A nanobody against the hydrogenase maturation factor HypA

The starting design is a nanobody (VHH) that lies across two patches of HypA, a hydrogenase maturation factor from Eubacteriales. Every complex described here is a computed model, and every binding outcome is a prediction drawn from such models rather than a measurement.

Target sequence: MHEVSIMESTMNIISEKARENDLKVISKITIKIGELSGVMPDALTFAFNSLSRGTIAEGAEFLIERVDATAMCDECGIIFEIDHFNKLCPKCNKFSANILSGYELYVNTIEGE

Starting design: QVQLQESGGGLVQAGSSLRLACAATGSISSFDSIGWYRQAPGKQRGMVAIILNDGRTGYADSVKGRFTISRDNAKNTVYLQMNSLKPEDTATYYCHAAKGGGGGIIGERYDYWGQGTQVTVSS

The predicted pose of the binder on its target:
Amino acid sequence: MHEVSIMESTMNIISEKARENDLKVISKITIKIGELSGVMPDALTFAFNSLSRGTIAEGAEFLIERVDATAMCDECGIIFEIDHFNKLCPKCNKFSANILSGYELYVNTIEGE
Amino acid sequence: QVQLQESGGGLVQAGSSLRLACAATGSISSFDSIGWYRQAPGKQRGMVAIILNDGRTGYADSVKGRFTISRDNAKNTVYLQMNSLKPEDTATYYCHAAKGGGGGIIGERYDYWGQGTQVTVSS
Repeated sequence: MHEVSIMESTMNIISEKARENDLKVISKITIKIGELSGVMPDALTFAFNSLSRGTIAEGAEFLIERVDATAMCDECGIIFEIDHFNKLCPKCNKFSANILSGYELYVNTIEGE
Repeated sequence: QVQLQESGGGLVQAGSSLRLACAATGSISSFDSIGWYRQAPGKQRGMVAIILNDGRTGYADSVKGRFTISRDNAKNTVYLQMNSLKPEDTATYYCHAAKGGGGGIIGERYDYWGQGTQVTVSS
């Protein structure tokens, strides 16, 4: 995962959202990052500080909210927590391919004036 | 603009049934998922039931067999039928819908939450 490239795309999304909401300055940005995304929060924050300079987002509070990974069992239909190492359904002990959360990578909110 | 409005909560005795409804102002068929979460005092909000855009459903283990999620696209409404209610089911129940996002490439995602409806189950 290349966090600078992710941040380049993020800045485009932020600019578009700011234009849609008639924002002239951005004071706060919240990003949702899933446990399974492979994105390193510190590297993403560093990229934000570098790429936001000279933009309406310069100096904005940049917050990362983590999202727990969950799956749905195809056999018994239960929802359960997973991680990189354990994706087996706790009731039927089978691998589930239906991941409900954990791969999130998106701009949740922006605030500004 | 999508808004979600829950209804059907209340105070009931253990063993009773309730049916929650979540009415949406936008088309529910456009979401990747729609479902129900609940939060009891002092607990984190947890997923209870979900219905995917292809119709598959999933449930928390604690409610499987007692709760049923369904949707009526004509009424733009998702239901949670809650049978055999227990005091442990006492919580604020929130409707949630999600569209977009994820996959290791930054994208736009929309999460919509209702205001919540209280369900209280007395012993």

Numbering runs sequentially along each chain, not by an antibody scheme, and all replacements are in the binder.

At one patch, CDR2 residue Tyr59 forms backbone hydrogen bonds with target Gly77 and Ile79. Binder Met47 and Ile50 cover target Ile79 and Leu100, and binder Leu52 rests on target Met72. Salt bridges join binder Arg56 to target Asp74 and binder Asp61 to target Lys91, while binder Lys64 hydrogen-bonds to the backbone of target Cys76.

At the other patch, CDR3 places Ile106 between a target helix (Ser9, Thr10, Ile13) and a target strand (Leu105, Tyr106). Binder Gly107 pairs with the backbone of target Leu105. Binder Arg109 lies against target Tyr106, to which binder Asp111 hydrogen-bonds.

1. The mutant Leu52Tyr, Gly107Ser, Asp111Leu is predicted to diminish binding greatly compared with the start. It puts a ring where leucine meets target Met72, adds a side chain at the backbone pairing, and removes the carboxylate that bonds to target Tyr106. The mutant cannot be placed reliably on HypA, so its contacts are unknown and no single replacement can be blamed.

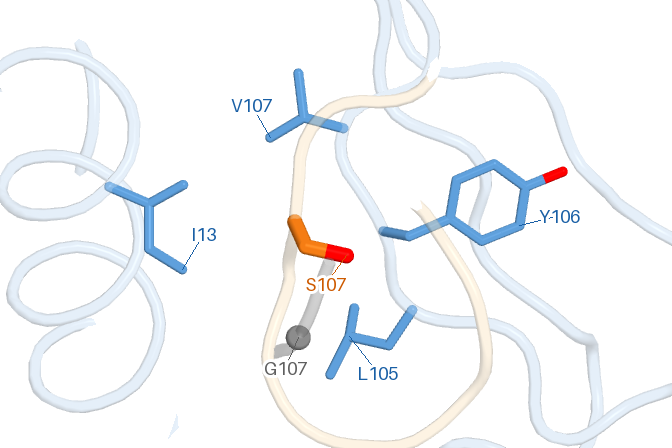
Gly107Ser near target Ile13, Leu105, Tyr106 and Val107, with the old residue in gray, the new side chain in orange and target residues in blue. Dashes in these pictures mark polar contacts in a single prediction; some don't hold up in repeat predictions, and the text doesn't count them.

2. Gly58Asp, Gly107Ala and Asp111Gln give a large predicted loss against the start. Binder Gly58 only grazes target Met72, Gly77 and Ile79, a largely nonpolar setting that may suit aspartate poorly. Glutamine can still hydrogen-bond in principle, but no dependable model shows whether it reaches target Tyr106.

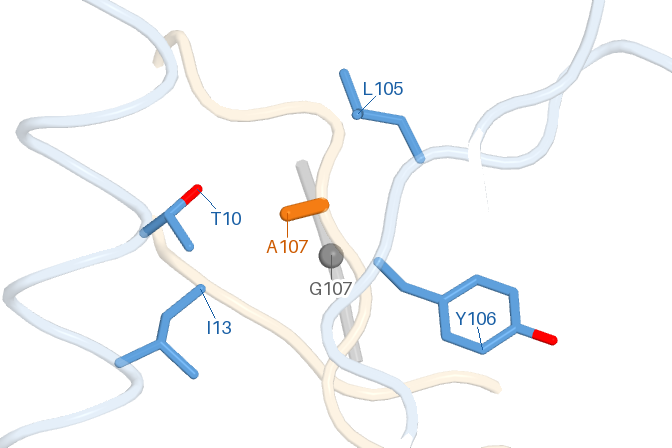
Gly107Ala with target Thr10, Ile13, Leu105 and Tyr106.

3. Together, Gly102Asp, Ile106Arg and Tyr110Asn are predicted to diminish binding. In the starting binder, Gly102 and Tyr110 make only glancing contact, whereas Ile106 sits between helix and strand. A long, charged side chain in that mostly hydrophobic groove is a plausible cause, although the mutant's placement is uncertain.

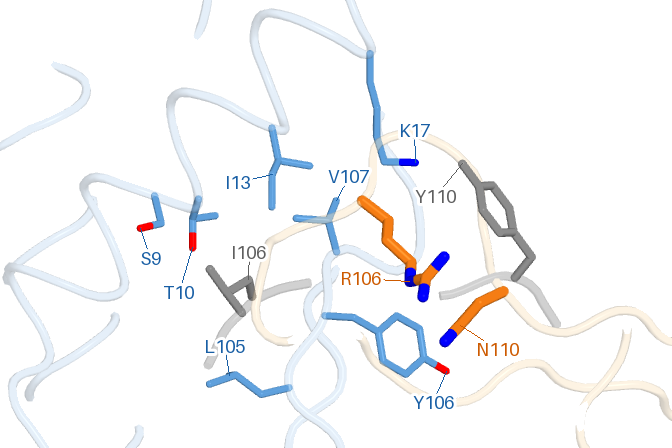
Ile106Arg and Tyr110Asn, overlaid on the earlier pose, with target residues including Ile13, Lys17 and Tyr106.

4. A large predicted loss follows from Gly58Asp, Tyr59Gln and Ile106Val, and the start remains the best design so far. Aspartate again brings charge toward target Met72 and Ile79, and valine offers less bulk to fill the groove. Either could matter, but the modelled complex is too doubtful to tell.

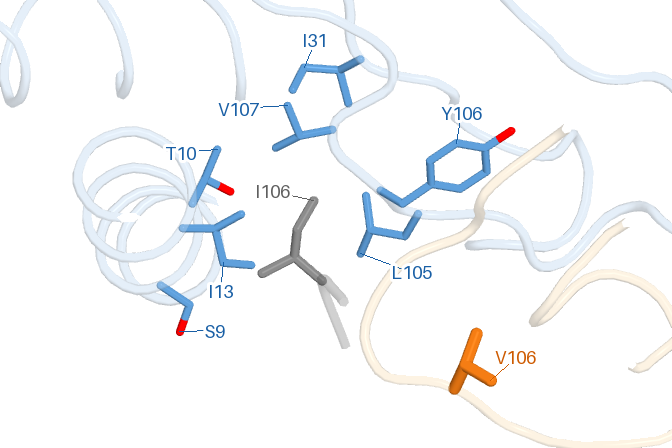
Ile106Val, overlaid on the earlier pose, among target residues including Ser9, Ile13, Ile31 and Leu105.

5. Arg56Asn, Tyr59Leu and Gly102Thr leave predicted binding about the same and are not kept. Binder Leu59 retains the bonds to target Gly77 and Ile79, which need no aromatic ring because they run through the backbone. The salt bridge to target Asp74 disappears, as does the hydrogen bond from binder Asp111 to target Tyr106. New contacts may compensate: binder Thr102 meets target Tyr103 and Glu104, and binder Gly101 pairs with target Leu105.

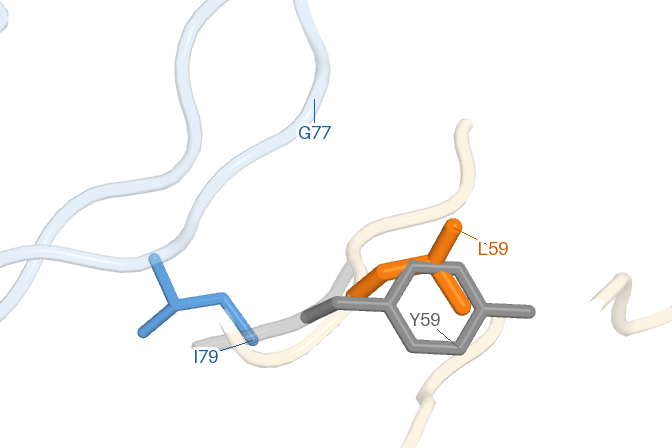
Tyr59Leu beside target Gly77 and Ile79.

6. The combination Arg56Ser, Gly58Gln, Gly102Phe is predicted to diminish binding relative to the start. Serine cannot form the salt bridge to target Asp74, though the previous mutant gives that up at no net cost. Large side chains replacing glycines that skim the target may therefore be the trouble, but there is no trustworthy pose to confirm it.

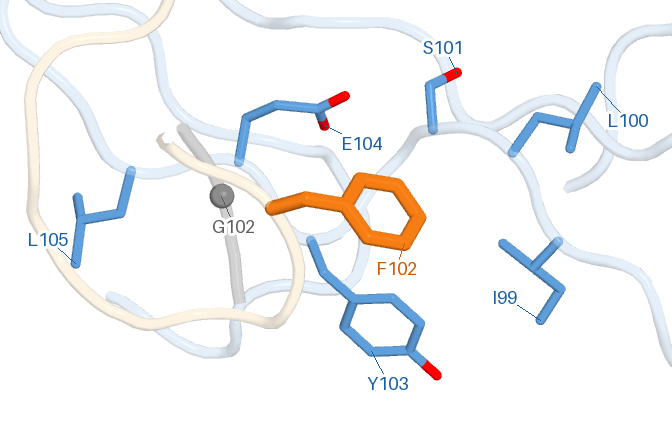
Gly102Phe with target residues including Leu100, Tyr103, Glu104 and Leu105.

7. Ile50Leu, Ile106Pro and Arg109Lys bring a predicted loss. All three original residues touch the target, and where their replacements settle is unclear. Proline is the most drastic chemically, since it constrains the backbone beside the pairing with target Leu105 and lacks isoleucine's reach into the groove.

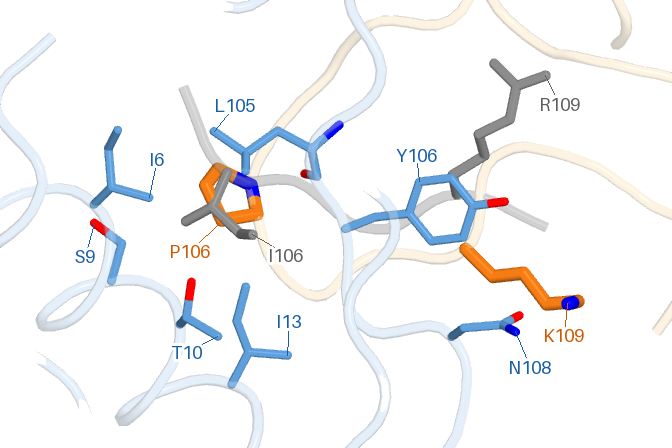
Ile106Pro and Arg109Lys with target residues including Ile13, Leu105, Tyr106 and Asn108.

8. The mutant Ile50Val, Gly102Ala, Ile105Val is predicted to boost binding and becomes the best design so far. Binder Val50 covers target Ile79 and Leu100 as isoleucine does. Binder Ala102 has no consistent contact, and binder Val105, like its predecessor, only brushes target Leu105. These contacts do not explain the gain. All three replacements are carried forward.

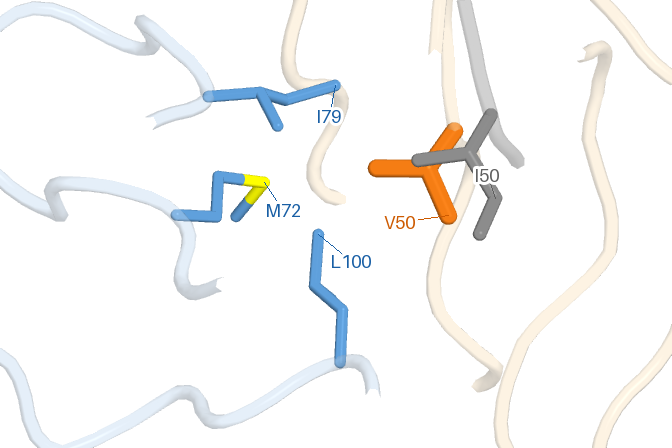
Ile50Val with target Met72, Ile79 and Leu100.

9. Adding Leu52Phe and Arg56Ser to that design produces a large predicted loss. In the parent, Arg56 bridges to target Asp74 and also hydrogen-bonds to target Asn98, links that a short, neutral serine is unlikely to maintain. Phenylalanine may also fit target Met72 less well than leucine. Both ideas are inferences, as the mutant finds no convincing position.

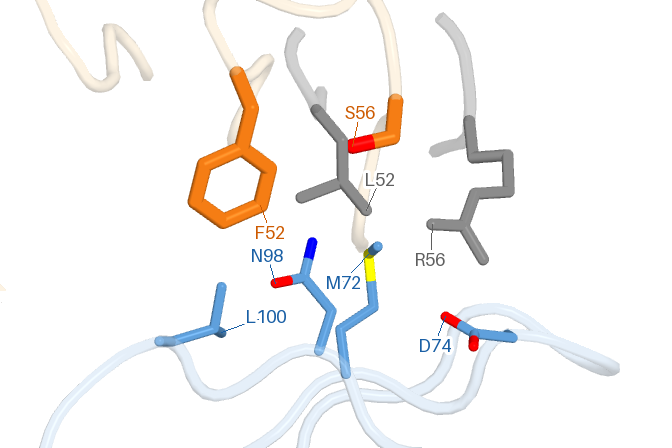
Leu52Phe and Arg56Ser with target Met72, Asp74, Asn98 and Leu100.

10. Val50Ile, Asp54Ser and Val105Ile are predicted to diminish binding sharply, and no reliable complex emerges. Two of these restore starting residues, while binder Asp54 has no lasting target contact to lose. The result hints that one or both valines matter, but Asp54 could instead support the shape of CDR2. The contacts do not settle the question.

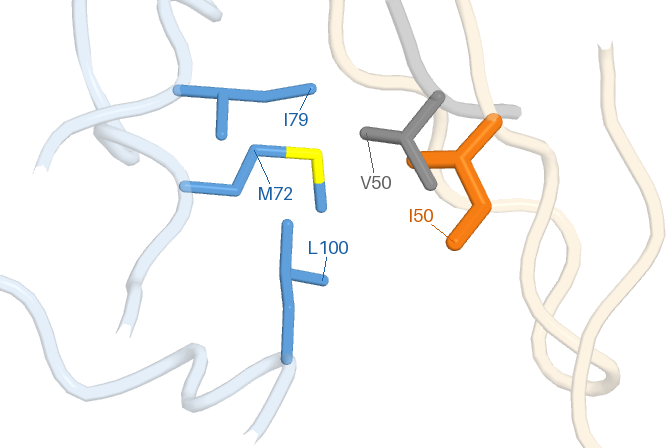
Val50Ile beside target Met72, Ile79 and Leu100.

11. Ala98Lys, Tyr110Ile and Asp111Glu give a large predicted gain, making this the best design so far. Where alanine has no stable contact, binder Lys98 forms a salt bridge with target Glu104 and a hydrogen bond to the backbone of target Leu100. Binder Ile110 and Glu111 preserve their predecessors' contacts with target Tyr106. Glu111 is still an acid near target Glu104, a repulsion the lysine may ease. Binder Ile106 now also reaches target Ile6, Ile31 and Val107, while binder Val50 loses touch with target Ile79. The lysine offers an appealing explanation, but no mutant isolates it.

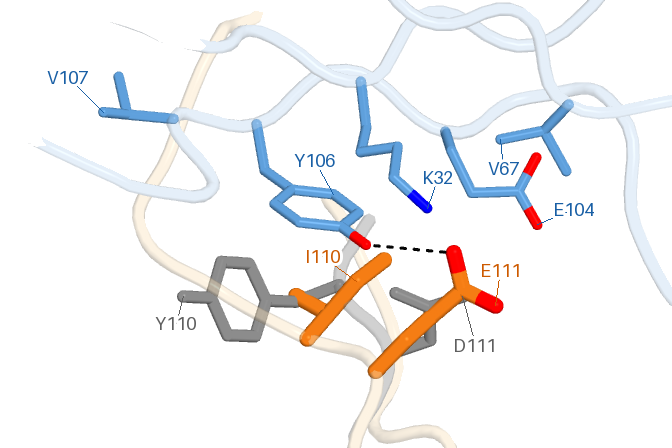
Asp111Glu and Tyr110Ile with target Lys32, Val67, Glu104, Tyr106 and Val107.

12. On this new background, Glu108Met and Arg109His are predicted to diminish binding greatly. Binder Met108 gives up glutamate's salt bridge to target Lys17. Arginine lies along target Tyr106 and hydrogen-bonds to target Asn108, whereas histidine sits against target Tyr103 and Glu104. Binder Glu111 gains a bridge to target Lys32, but binder Ile106 withdraws from target Ile6 and Ile31, and binder Gly107 loses a backbone bond to target Val107. CDR3 appears to have shifted in its groove.

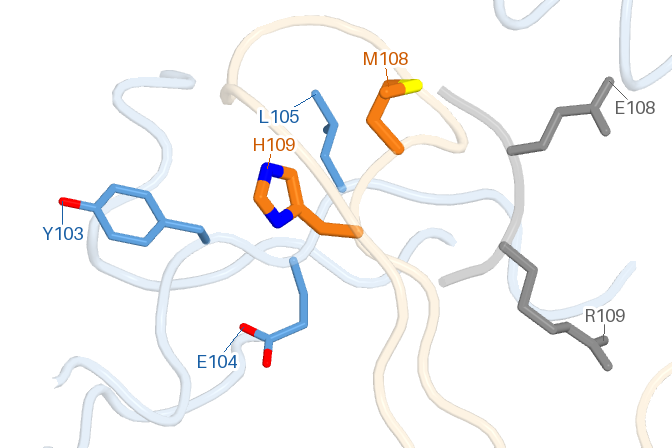
Arg109His and Glu108Met, with the old binder overlaid on the new pose, near target Tyr103, Glu104 and Leu105.

13. With Gly58Leu and Arg109Asn, the predicted loss is large and the binding geometry unresolved. Leucine may crowd target Met72, Gly77 and Ile79. Since charged, polar and nonpolar replacements of binder Gly58 all appear in losses, space is a likelier constraint than polarity. Asparagine is probably too short to copy arginine's contacts with target Tyr106 and Asn108.

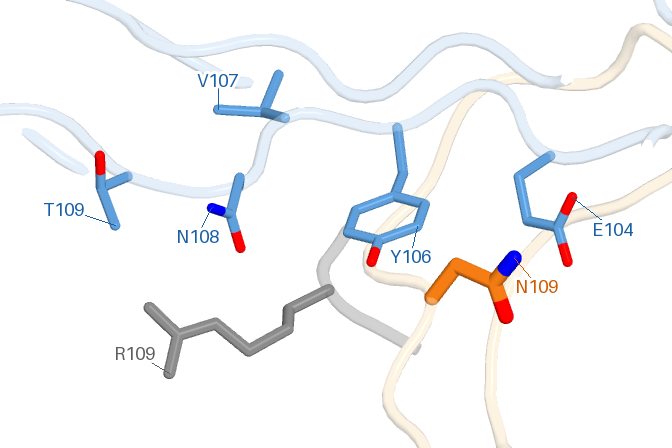
Arg109Asn with target Glu104, Tyr106, Val107, Asn108 and Thr109.

14. Tyr59Phe and Gly107Thr are predicted to boost binding, and both join the best design so far. The backbone bonds persist, from binder Phe59 to target Gly77 and Ile79 and from binder Thr107 to target Leu105 and Val107, so the contacts offer no clear reason for the gain. Position 107 evidently accepts a side chain here. The earlier losses with serine and alanine may reflect their companion replacements or the different background.

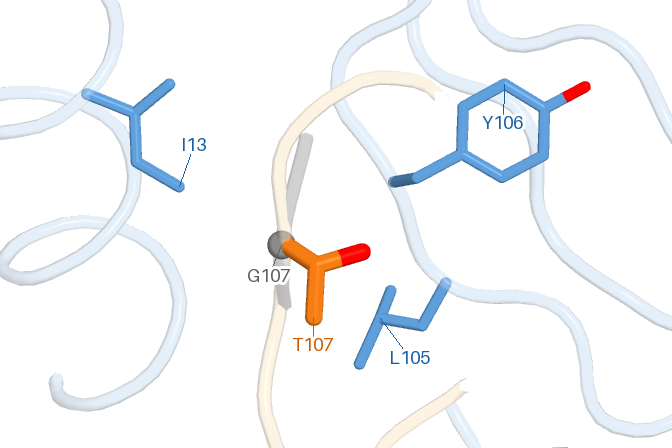
Gly107Thr near target Ile13, Leu105 and Tyr106.

15. Leu52Pro, Phe59Met and Lys98Arg lead to a predicted loss against that design. Each new residue keeps the old contacts, including the salt bridge to target Glu104. Elsewhere, binder Arg56 trades its hydrogen bond to target Asn98 for contact with target Met72, and binder Lys64 leaves target Gly77. Proline might distort CDR2, but these small shifts do not identify a cause.

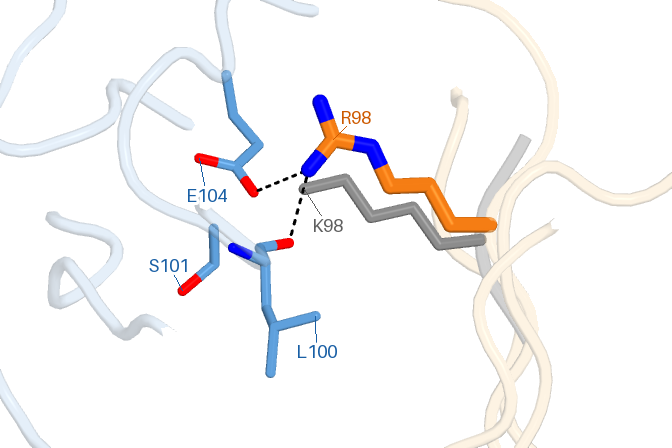
Lys98Arg with target Leu100, Ser101 and Glu104.

16. Phe59Ile and Glu108Pro leave predicted binding essentially unchanged and are not adopted. Binder Ile59 maintains the backbone pairing, although binder Lys64 no longer rests on target Gly77 and Ile78. Binder Pro108 exchanges the salt bridge to target Lys17 for nonpolar contact with target Ile13. That bridge thus seems replaceable, which casts more suspicion on Arg109His in mutant 12.

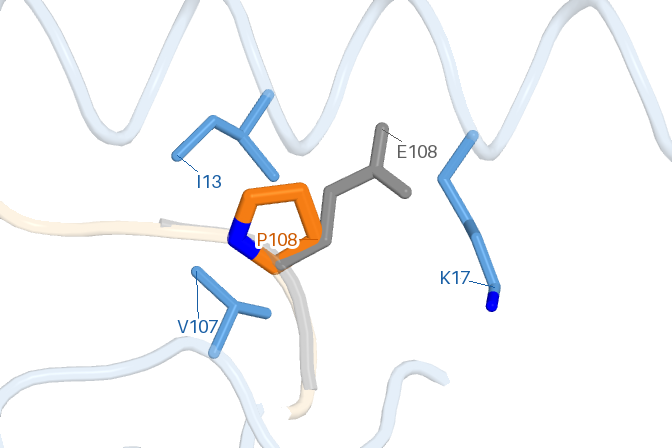
Glu108Pro with target Ile13, Lys17 and Val107.

The best design overall is mutant 14, with a large predicted gain over the start and a confidently modelled interface. It carries Ile50Val, Tyr59Phe, Ala98Lys, Gly102Ala, Ile105Val, Gly107Thr, Tyr110Ile and Asp111Glu.

Final design: QVQLQESGGGLVQAGSSLRLACAATGSISSFDSIGWYRQAPGKQRGMVAVILNDGRTGFADSVKGRFTISRDNAKNTVYLQMNSLKPEDTATYYCHAKKGGAGGVITERIEYWGQGTQVTVSS

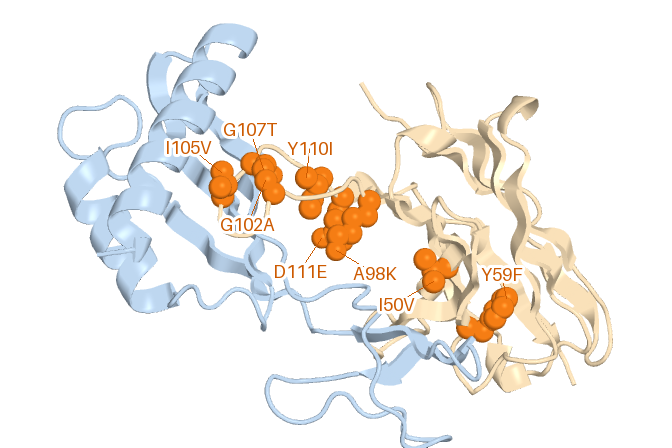
The final complex, with HypA in pale blue, the binder in pale orange and side chains that differ from the start as orange spheres.

The predictions favor a binder that pairs its backbone with HypA at both patches and surrounds those bonds with fitted side chains. Because replacements always come in groups, preferences at single positions remain inferences.

In CDR3, the favored arrangement has Ile106 filling the hydrophobic groove, Thr107 pairing with the strand, and a long Arg109 spanning target Tyr106 and Asn108. Binder Lys98 supplies positive charge beside target Glu104, while a nonpolar residue at 110 and an acid at 111 meet target Tyr106. Position 108 can take glutamate or proline.

Around CDR2, the models favor compact nonpolar residues, Val50 and Leu52, over target Met72, Ile79 and Leu100, supported by the unvaried framework residues Met47, Asp61 and Lys64. Binder position 59 bonds through its backbone and tolerates several hydrophobic side chains, with phenylalanine in the best design. Binder Arg56 suits target Asp74, although one mutant does without it at no net cost.

The binder changes to avoid are those seen only in predicted losses: a side chain at 58, an aromatic ring or proline at 52, serine at 56, a neutral residue at 111, and the tested replacements of Ile106 and Arg109.